# A minibinder against the C-terminal domain of a Flavobacterium GreA/GreB factor

Target, the GreA/GreB transcription elongation factor C-terminal domain: MRRQSIIEAVIDKQKEFLKTLVKSVSQYKVASDIDEDDTIDPEDFSHQTEAKEMQLRLEEHLKEEEIKLSKLEKSIDNEKLLRIIISDKTILLLGISIPKFEIDSKICIGISETAPIFQKINSLTIGDEFRILQSDEKVLSIL

Starting binder, 69 residues: GIEEKIKELKEAVKKGSKMAKFLLSILRLIVKYVPGEDEEIYGADIRKWYSDVVSMVESFLKRYRKKNQ

In silico complex, binder last:
């Protein structure tokens, strides 16, 4: 399994996730504008403010996911930006949070620097044993 | 928990709430792409994502329950 092939598969999945998220954010704006169950009441002005805050939060998340796509593209030739650990049943991407998915019969998981398990996983070397997702694993390669 | 929120959202969808339909779709997206019960894998950005979505759902359900009283 080659580093570039793994990262390109992850890029494809991140693009798919972004497409779905963009669609959801667009549908939220339409739903909030025409939700017949919401009434504009002078005494209940707070729900208009909540809808706007929700929209802003969703747009902020969209920008964060776009930044992840850029990081993935830059990481193909930069092992310090994104390190890949391959075990029996998992592919671990150190330095990014992504939705999990399957590639070549392994579960691909992103572990960002802010994840509690990050330092433990980052210290592994080939042949080390570890436990993740209730599965006992052994490091096969580091890319 | 999350299963009860999904059940309440589904009931609101049956009654025609477009907001409930949207919230159900985004909640399913987040749950599908977040690592299951292993919180040690979640970074701060994933935890914020999940918290924000749950907050949106709870805010809607609070208004929905009040309107139906």
């Amino acid at each position: 399994m080659r580093r570039q092939s793994i990262i390109e598969a992850v890029i494809d999945k991140q693009k798919e996730f972004l497409k779905t998220l963009v669609k959801s954010v667009s549908q939220y704006k339409v739903a909030s504008d025409i939700d017949e169950d919401d009434t504009i009441d002078p005494e209940d002005f707070s729900h208009q403010t909540e809808a706007k805050e929700m929209q802003l939060r969703l747009e902020e998340h969209l920008k964060e996911e776009e930044i992840k796509l850029s990081k993935l593209e830059k990481s193909i030739d930069n092992e310090k930006l994104l390190r890949i650990i391959i075990s029996d049943k998992t592919i671990l991407l150190l330095g990014i949070s992504i939705p999990k998915f399957e590639i070549d019969s392994k579960i691909c998981i992103g572990i960002s620097e802010t994840a509690p398990i990050f330092q433990k996983i980052n210290s592994l070397t080939i042949g080390d044993e570890f436990r993740i997702l209730q599965s006992d694993e052994k490091v096969l390669s580091i890319l | 928990g999350i299963e009860e929120k999904i059940k309440e959202l589904k009931e609101a969808v049956k009654k025609g709430s477009k907001m409930a339909k949207f919230l159900l779709s985004i909640l399913r997206l987040i749950v599908k792409y977040v690592p299951g019960e292993d919180e040690e894998i979640y970074g701060a950005d994933i935890r914020k994502w999940y918290s924000d979505v749950v907050s949106m759902v709870e805010s809607f359900l609070k208004r929905y329950r009040k309107k139906n009283q």

The site combined a helical face of the target, including F17, L21, Y28, R57 and H61, with loops and strands around S97, K100, T114 and L133. The binder met it with helix 2, helix 3 and the loop between them. All structures and effects came from computation, and none was measured by experiment. Each variant was built on the best design so far, called the template, and compared with it. Changes always refer to binder residues.

## The two helices

W49S+D52Q ranked far worse. In binder helix 3, W49 had rested against target L21, L58 and H61, while D52 formed a salt bridge with target R57 and a hydrogen bond with H61. The variant had no reliable modelled pose. Removing a large ring and a charge together probably undermined this patch, though their shares could not be separated.

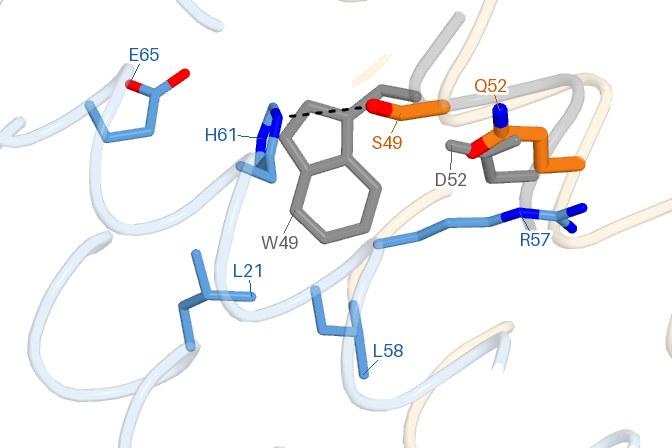
W49S+D52Q beside target L21, R57, L58 and H61, with old side chains in gray, new ones in orange and target residues in blue. In every panel, a dashed line is a polar contact in that particular model; the text counts only contacts that most of the models share.

M19E+F22Y+I26L, all in helix 2, came out about level. Binder M19 had lain against target Y28 and S32, whereas glutamate only grazed Y28 and H47. Tyrosine at 22 kept target Q27 and Y28 but lost S24 and L58, and position 26 shifted from S24 to L58. The template stayed.

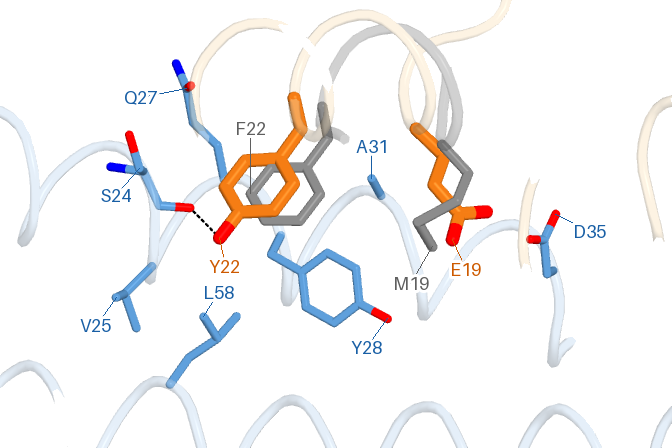
F22Y and M19E near target S24, Q27, Y28, A31 and L58.

## The connecting loop and its flanks

Y42W was predicted to strengthen binding and became the template. Both rings only brushed target T114, A115 and P116, so direct contact did not explain the gain. Elsewhere, binder I26 reached target L58, Y33 hydrogen-bonded to the backbone of target S97, and the V34 backbone bonded to target K100. The larger ring may have helped settle the loop.

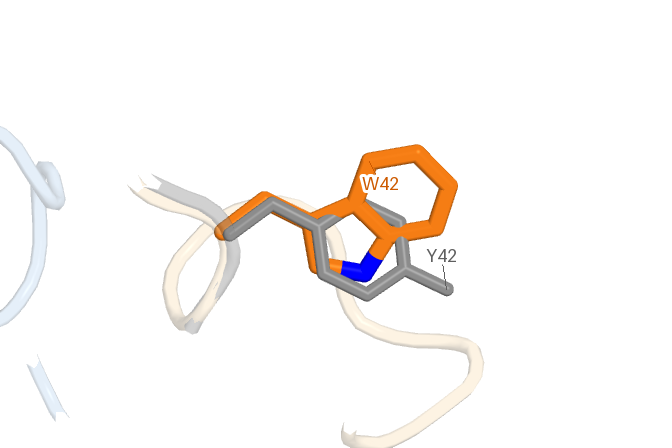
Y42W, with no target residue close enough to be drawn.

E40D+I41E+K48R ranked worse. Position 40 lost its backbone hydrogen bond to target I117, and position 41 exchanged target L133 for I117 while keeping I132. In helix 3, position 48 traded target E60 and H61 for a salt bridge with E64. Binder Y33 gained contacts with target K100 and F101 but lost E65 and K68. Placing a carboxylate among nonpolar side chains at 41 was a plausible cost.

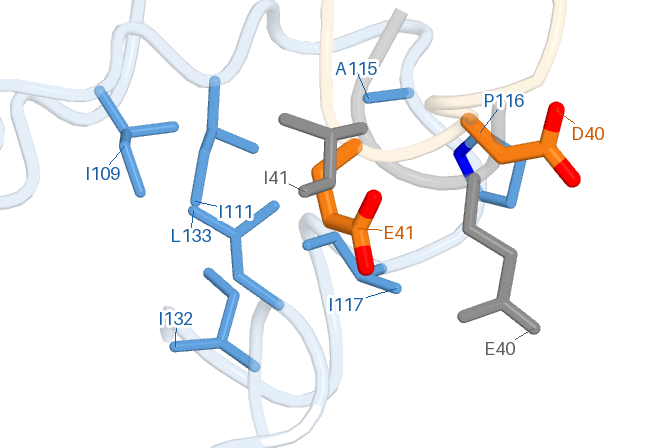
I41E and E40D near target P116, I117, I132 and L133.

S25P+E40D left the prediction essentially unchanged and was not kept. Binder S25, in helix 2, had hardly touched target S24 and Q27, and proline made no lasting contact. Aspartate at 40 retained the backbone bond to target I117 and leaned on P116.

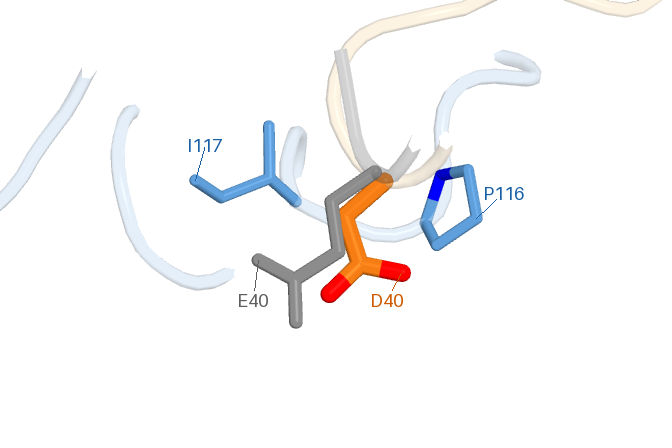
E40D beside target P116 and I117.

## The helical face around target Y28 and H61

F22Y+L23F also ranked about the same. Position 22 kept target Y28 and moved from S24 and L58 to Q27 and A31. Position 23, previously without a stable partner, reached target M54, and both new residues made backbone hydrogen bonds to Y28. Losses elsewhere, including binder L29 against target L21 and V34 against K100, may have offset these additions.

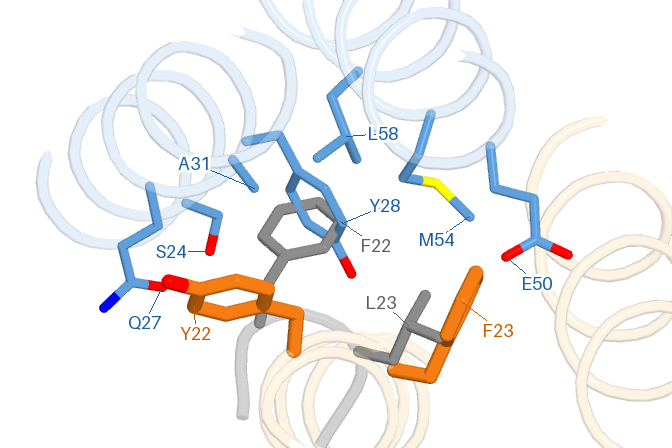
F22Y+L23F among target Q27, Y28, A31, M54 and L58.

A44D+W49F came out ahead in the prediction and was carried forward. Phenylalanine kept the tryptophan's contacts with target L21 and H61 and added F17, suggesting that the smaller ring suited this hydrophobic patch. At the start of helix 3, D44 held target T114 as alanine had, through packing and a backbone hydrogen bond. Aspartate often stabilizes the first turn of a helix, so either change could have helped.

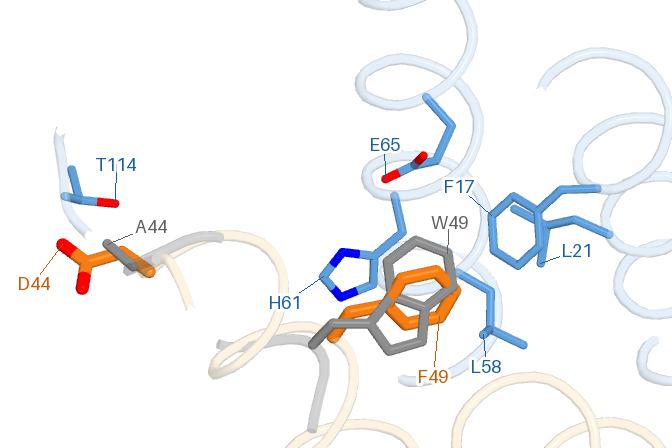
A44D+W49F with target F17, L21, H61 and T114.

## The edges of the site and the F17 patch

E40D alone made no appreciable difference to the ranking. Both acids lay against target P116 and bonded backbone to backbone with I117, an interaction that did not need the longer side chain. The template kept E40.

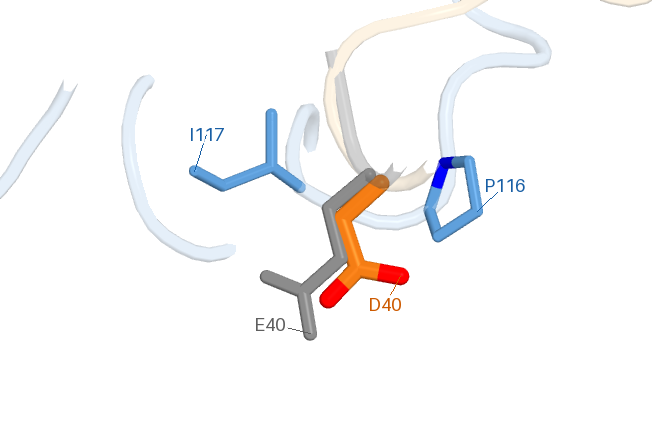
E40D next to target P116 and I117.

I26K+L29F was predicted to weaken binding greatly. Lysine stayed on target S24 and added a hydrogen bond to it. However, binder L29 had spanned target F17, T20 and L21, and phenylalanine reached only F17, which binder Y33 no longer touched. A poorly fitting ring, a charge near nonpolar surface, or both could have been responsible.

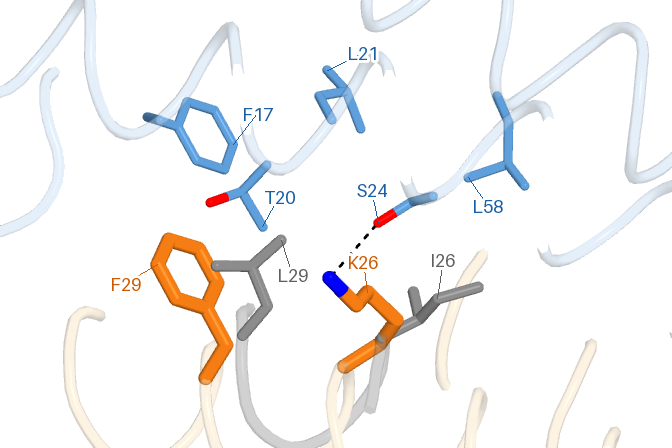
I26K+L29F facing target F17, T20, L21 and S24.

K18Q+K48L came out even and was set aside. In helix 2, glutamine loosened the contact that K18 had made with target I34. Leucine at 48 lay against target H61 just as lysine had, so that contact apparently needed no charge.

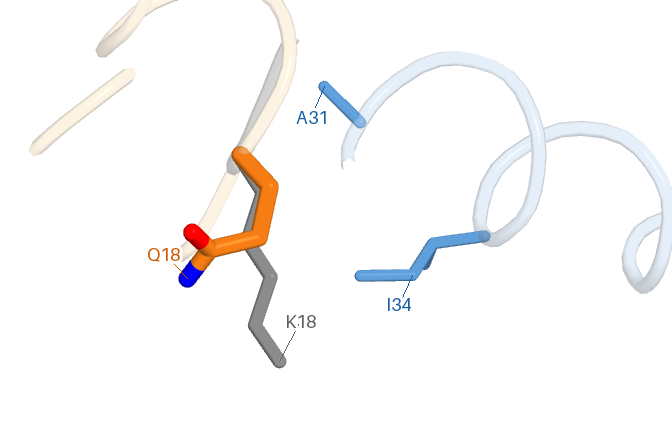
K18Q near target A31 and I34.

P35A+D52S ranked behind the template. Binder P35, in the loop, had sat on target I109, while alanine only skimmed K100 and L133. Serine at 52 lost the salt bridge to target R57 and the hydrogen bond to H61. The missing acid was a likely cost, although proline's packing and rigidity were removed too.

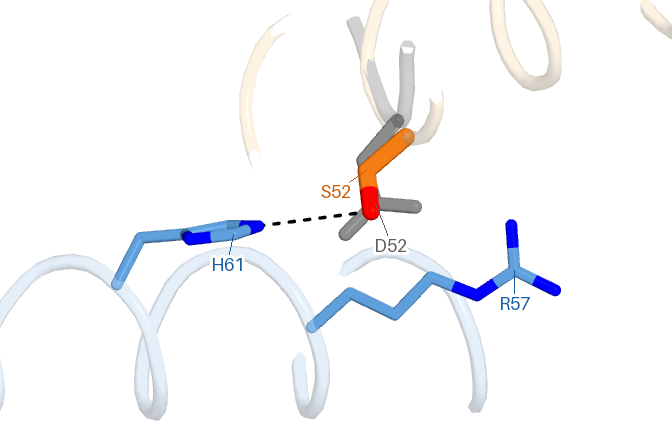
D52S opposite target R57 and H61.

## The centre of the site and its neighbours

F49R was expected to reduce affinity. Arginine kept target H61 and formed salt bridges with E64 and E65, but it gave up F17 and L21 and came close to the like-charged target K68. This single change suggested that covering the hydrophobic patch was worth more than new ion pairs beside it.

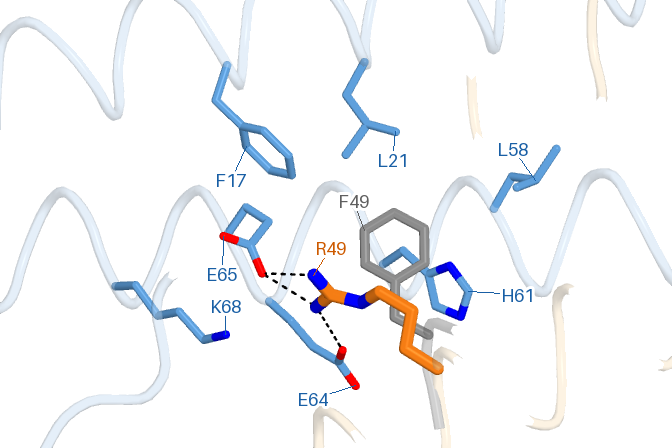
F49R amid target F17, L21, H61, E64, E65 and K68.

M19A+P35V+D44A came out behind in the prediction. Alanine at 19 gave up the methionine's packing on target Y28, A31 and S32. Valine at 35 kept target I109 and added K100 and L133, and position 44 held T114 as before. The lost methionine packing may have mattered, as may a looser loop or a less stable start to helix 3.

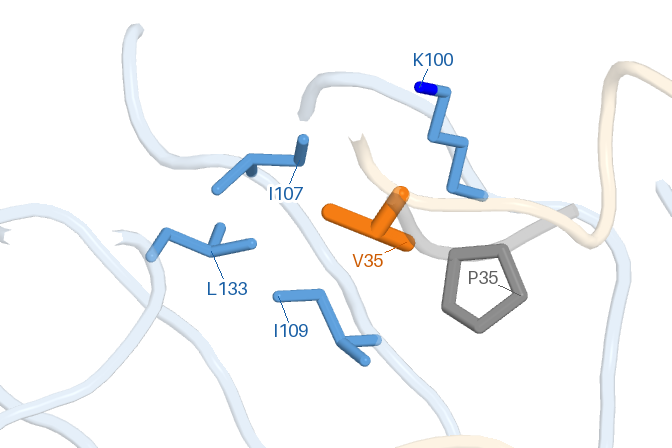
P35V beside target K100, I109 and L133.

E40F+D52K+K66R ranked far worse. Phenylalanine preserved the contacts of position 40 with target P116 and I117. Lysine at 52 lost the bonds to target R57 and H61 and put a positive charge where an acid had paired with arginine. Late in helix 3, R66 dropped the salt bridge that K66 had made with target E43, and binder F49 also left target L21. The charge reversal was a likely contributor, but it was not tested alone.

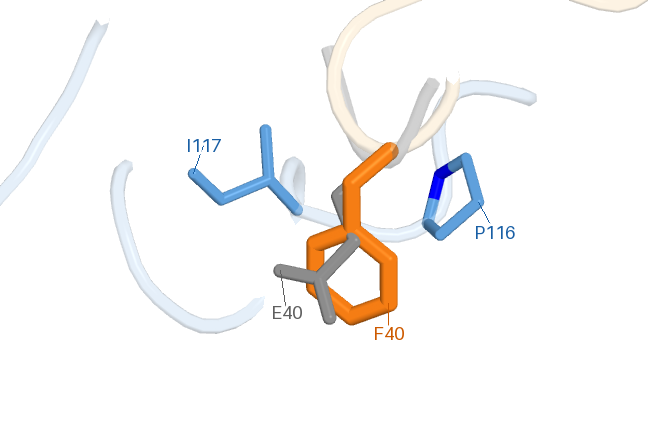
E40F alongside target P116 and I117.

L29R was predicted to weaken binding. Arginine kept target T20 and hydrogen-bonded to it, but lost F17 and L21. Phenylalanine here had also lost L21, so leucine's shape, as well as its nonpolar character, seemed to suit the patch.

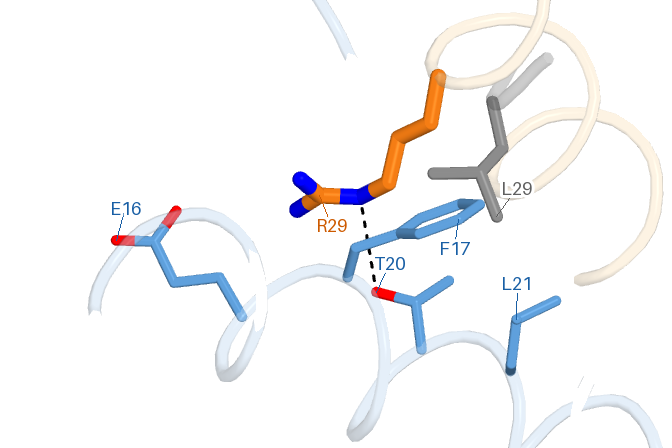
L29R near target F17, T20 and L21.

E37L+D45E+F49W ranked worse. Loop position 37 went from a faint contact with target Q134 to no steady partner. In helix 3, D45 had formed a salt bridge with target K68 and a hydrogen bond with S97, and glutamate lost both despite carrying the same charge, perhaps because it was too long. Tryptophan at 49 exchanged target F17 for L58. No single change could be blamed.

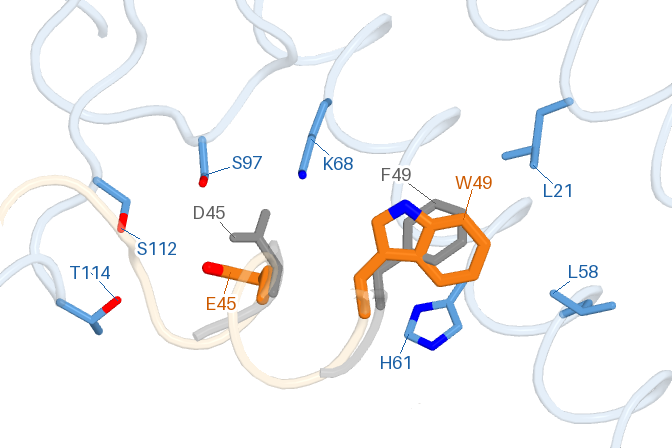
F49W and D45E with target L21, L58, H61, K68 and S97.

## The target's K100 loop and L133 patch

K32Q+I41Y+K48R was expected to enhance affinity and became the template. Binder K32, in helix 2, had only grazed target K100, whereas Q32 made a backbone hydrogen bond to it and removed a nearby like charge. Tyrosine at 41 kept target I132 and L133, added I117 and hydrogen-bonded to the L133 backbone. Position 48 traded target H61 for a salt bridge with E64. That bridge had also formed in the lower-ranked variant containing I41E, so it did not guarantee a gain, and the credit here remained shared.

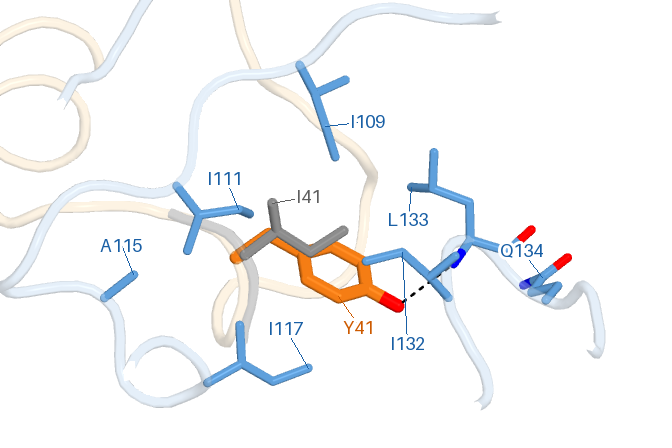
I41Y among target I117, I132 and L133.

## The whole interface

The best design carried K32Q+I41Y+Y42W+A44D+K48R+W49F. It ranked far better than the start, and its interface was predicted with confidence.

Final binder: GIEEKIKELKEAVKKGSKMAKFLLSILRLIVQYVPGEDEEYWGDDIRRFYSDVVSMVESFLKRYRKKNQ

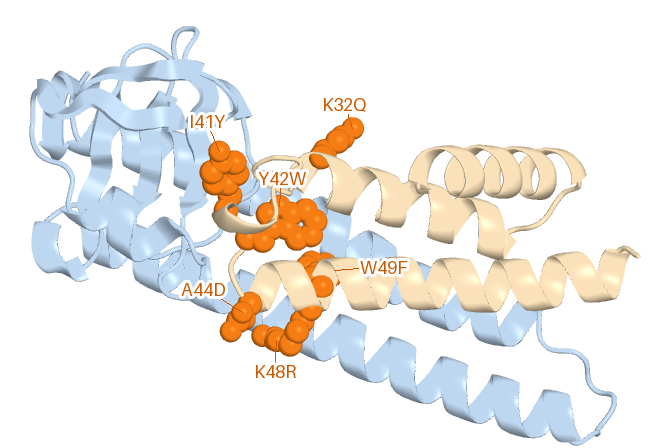
The final complex, with the target in pale blue, the binder in pale orange and side chains that differ from the start as orange spheres.

The predictions favored well-fitted nonpolar side chains over target F17, L21 and H61, with leucine at binder position 29 and phenylalanine at 49. Arginine at either position ranked worse despite making new polar bonds. Binder M19, F22 and I26 covered the target helix from S24 to S32, where several replacements were tolerated in combination.

Around that core, the predictions favored aspartate at 52 facing target R57 and H61, and at 45 reaching K68 and S97, although neither was changed alone. Binder Y33, never varied, linked target F17, E65, K68 and the S97–K100 loop. The preferred binder loop had proline at 35, tyrosine at 41 against target I117, I132 and L133, and tryptophan at 42, which seemed to act indirectly. Position 40 bonded through its backbone and accepted either acid. Q32, D44 and R48 belonged to favored combinations, with their individual worth unresolved.

The changes to avoid, as far as the predictions showed, were placing charges on the hydrophobic patches, enlarging L29, and removing or reversing the charge at 52.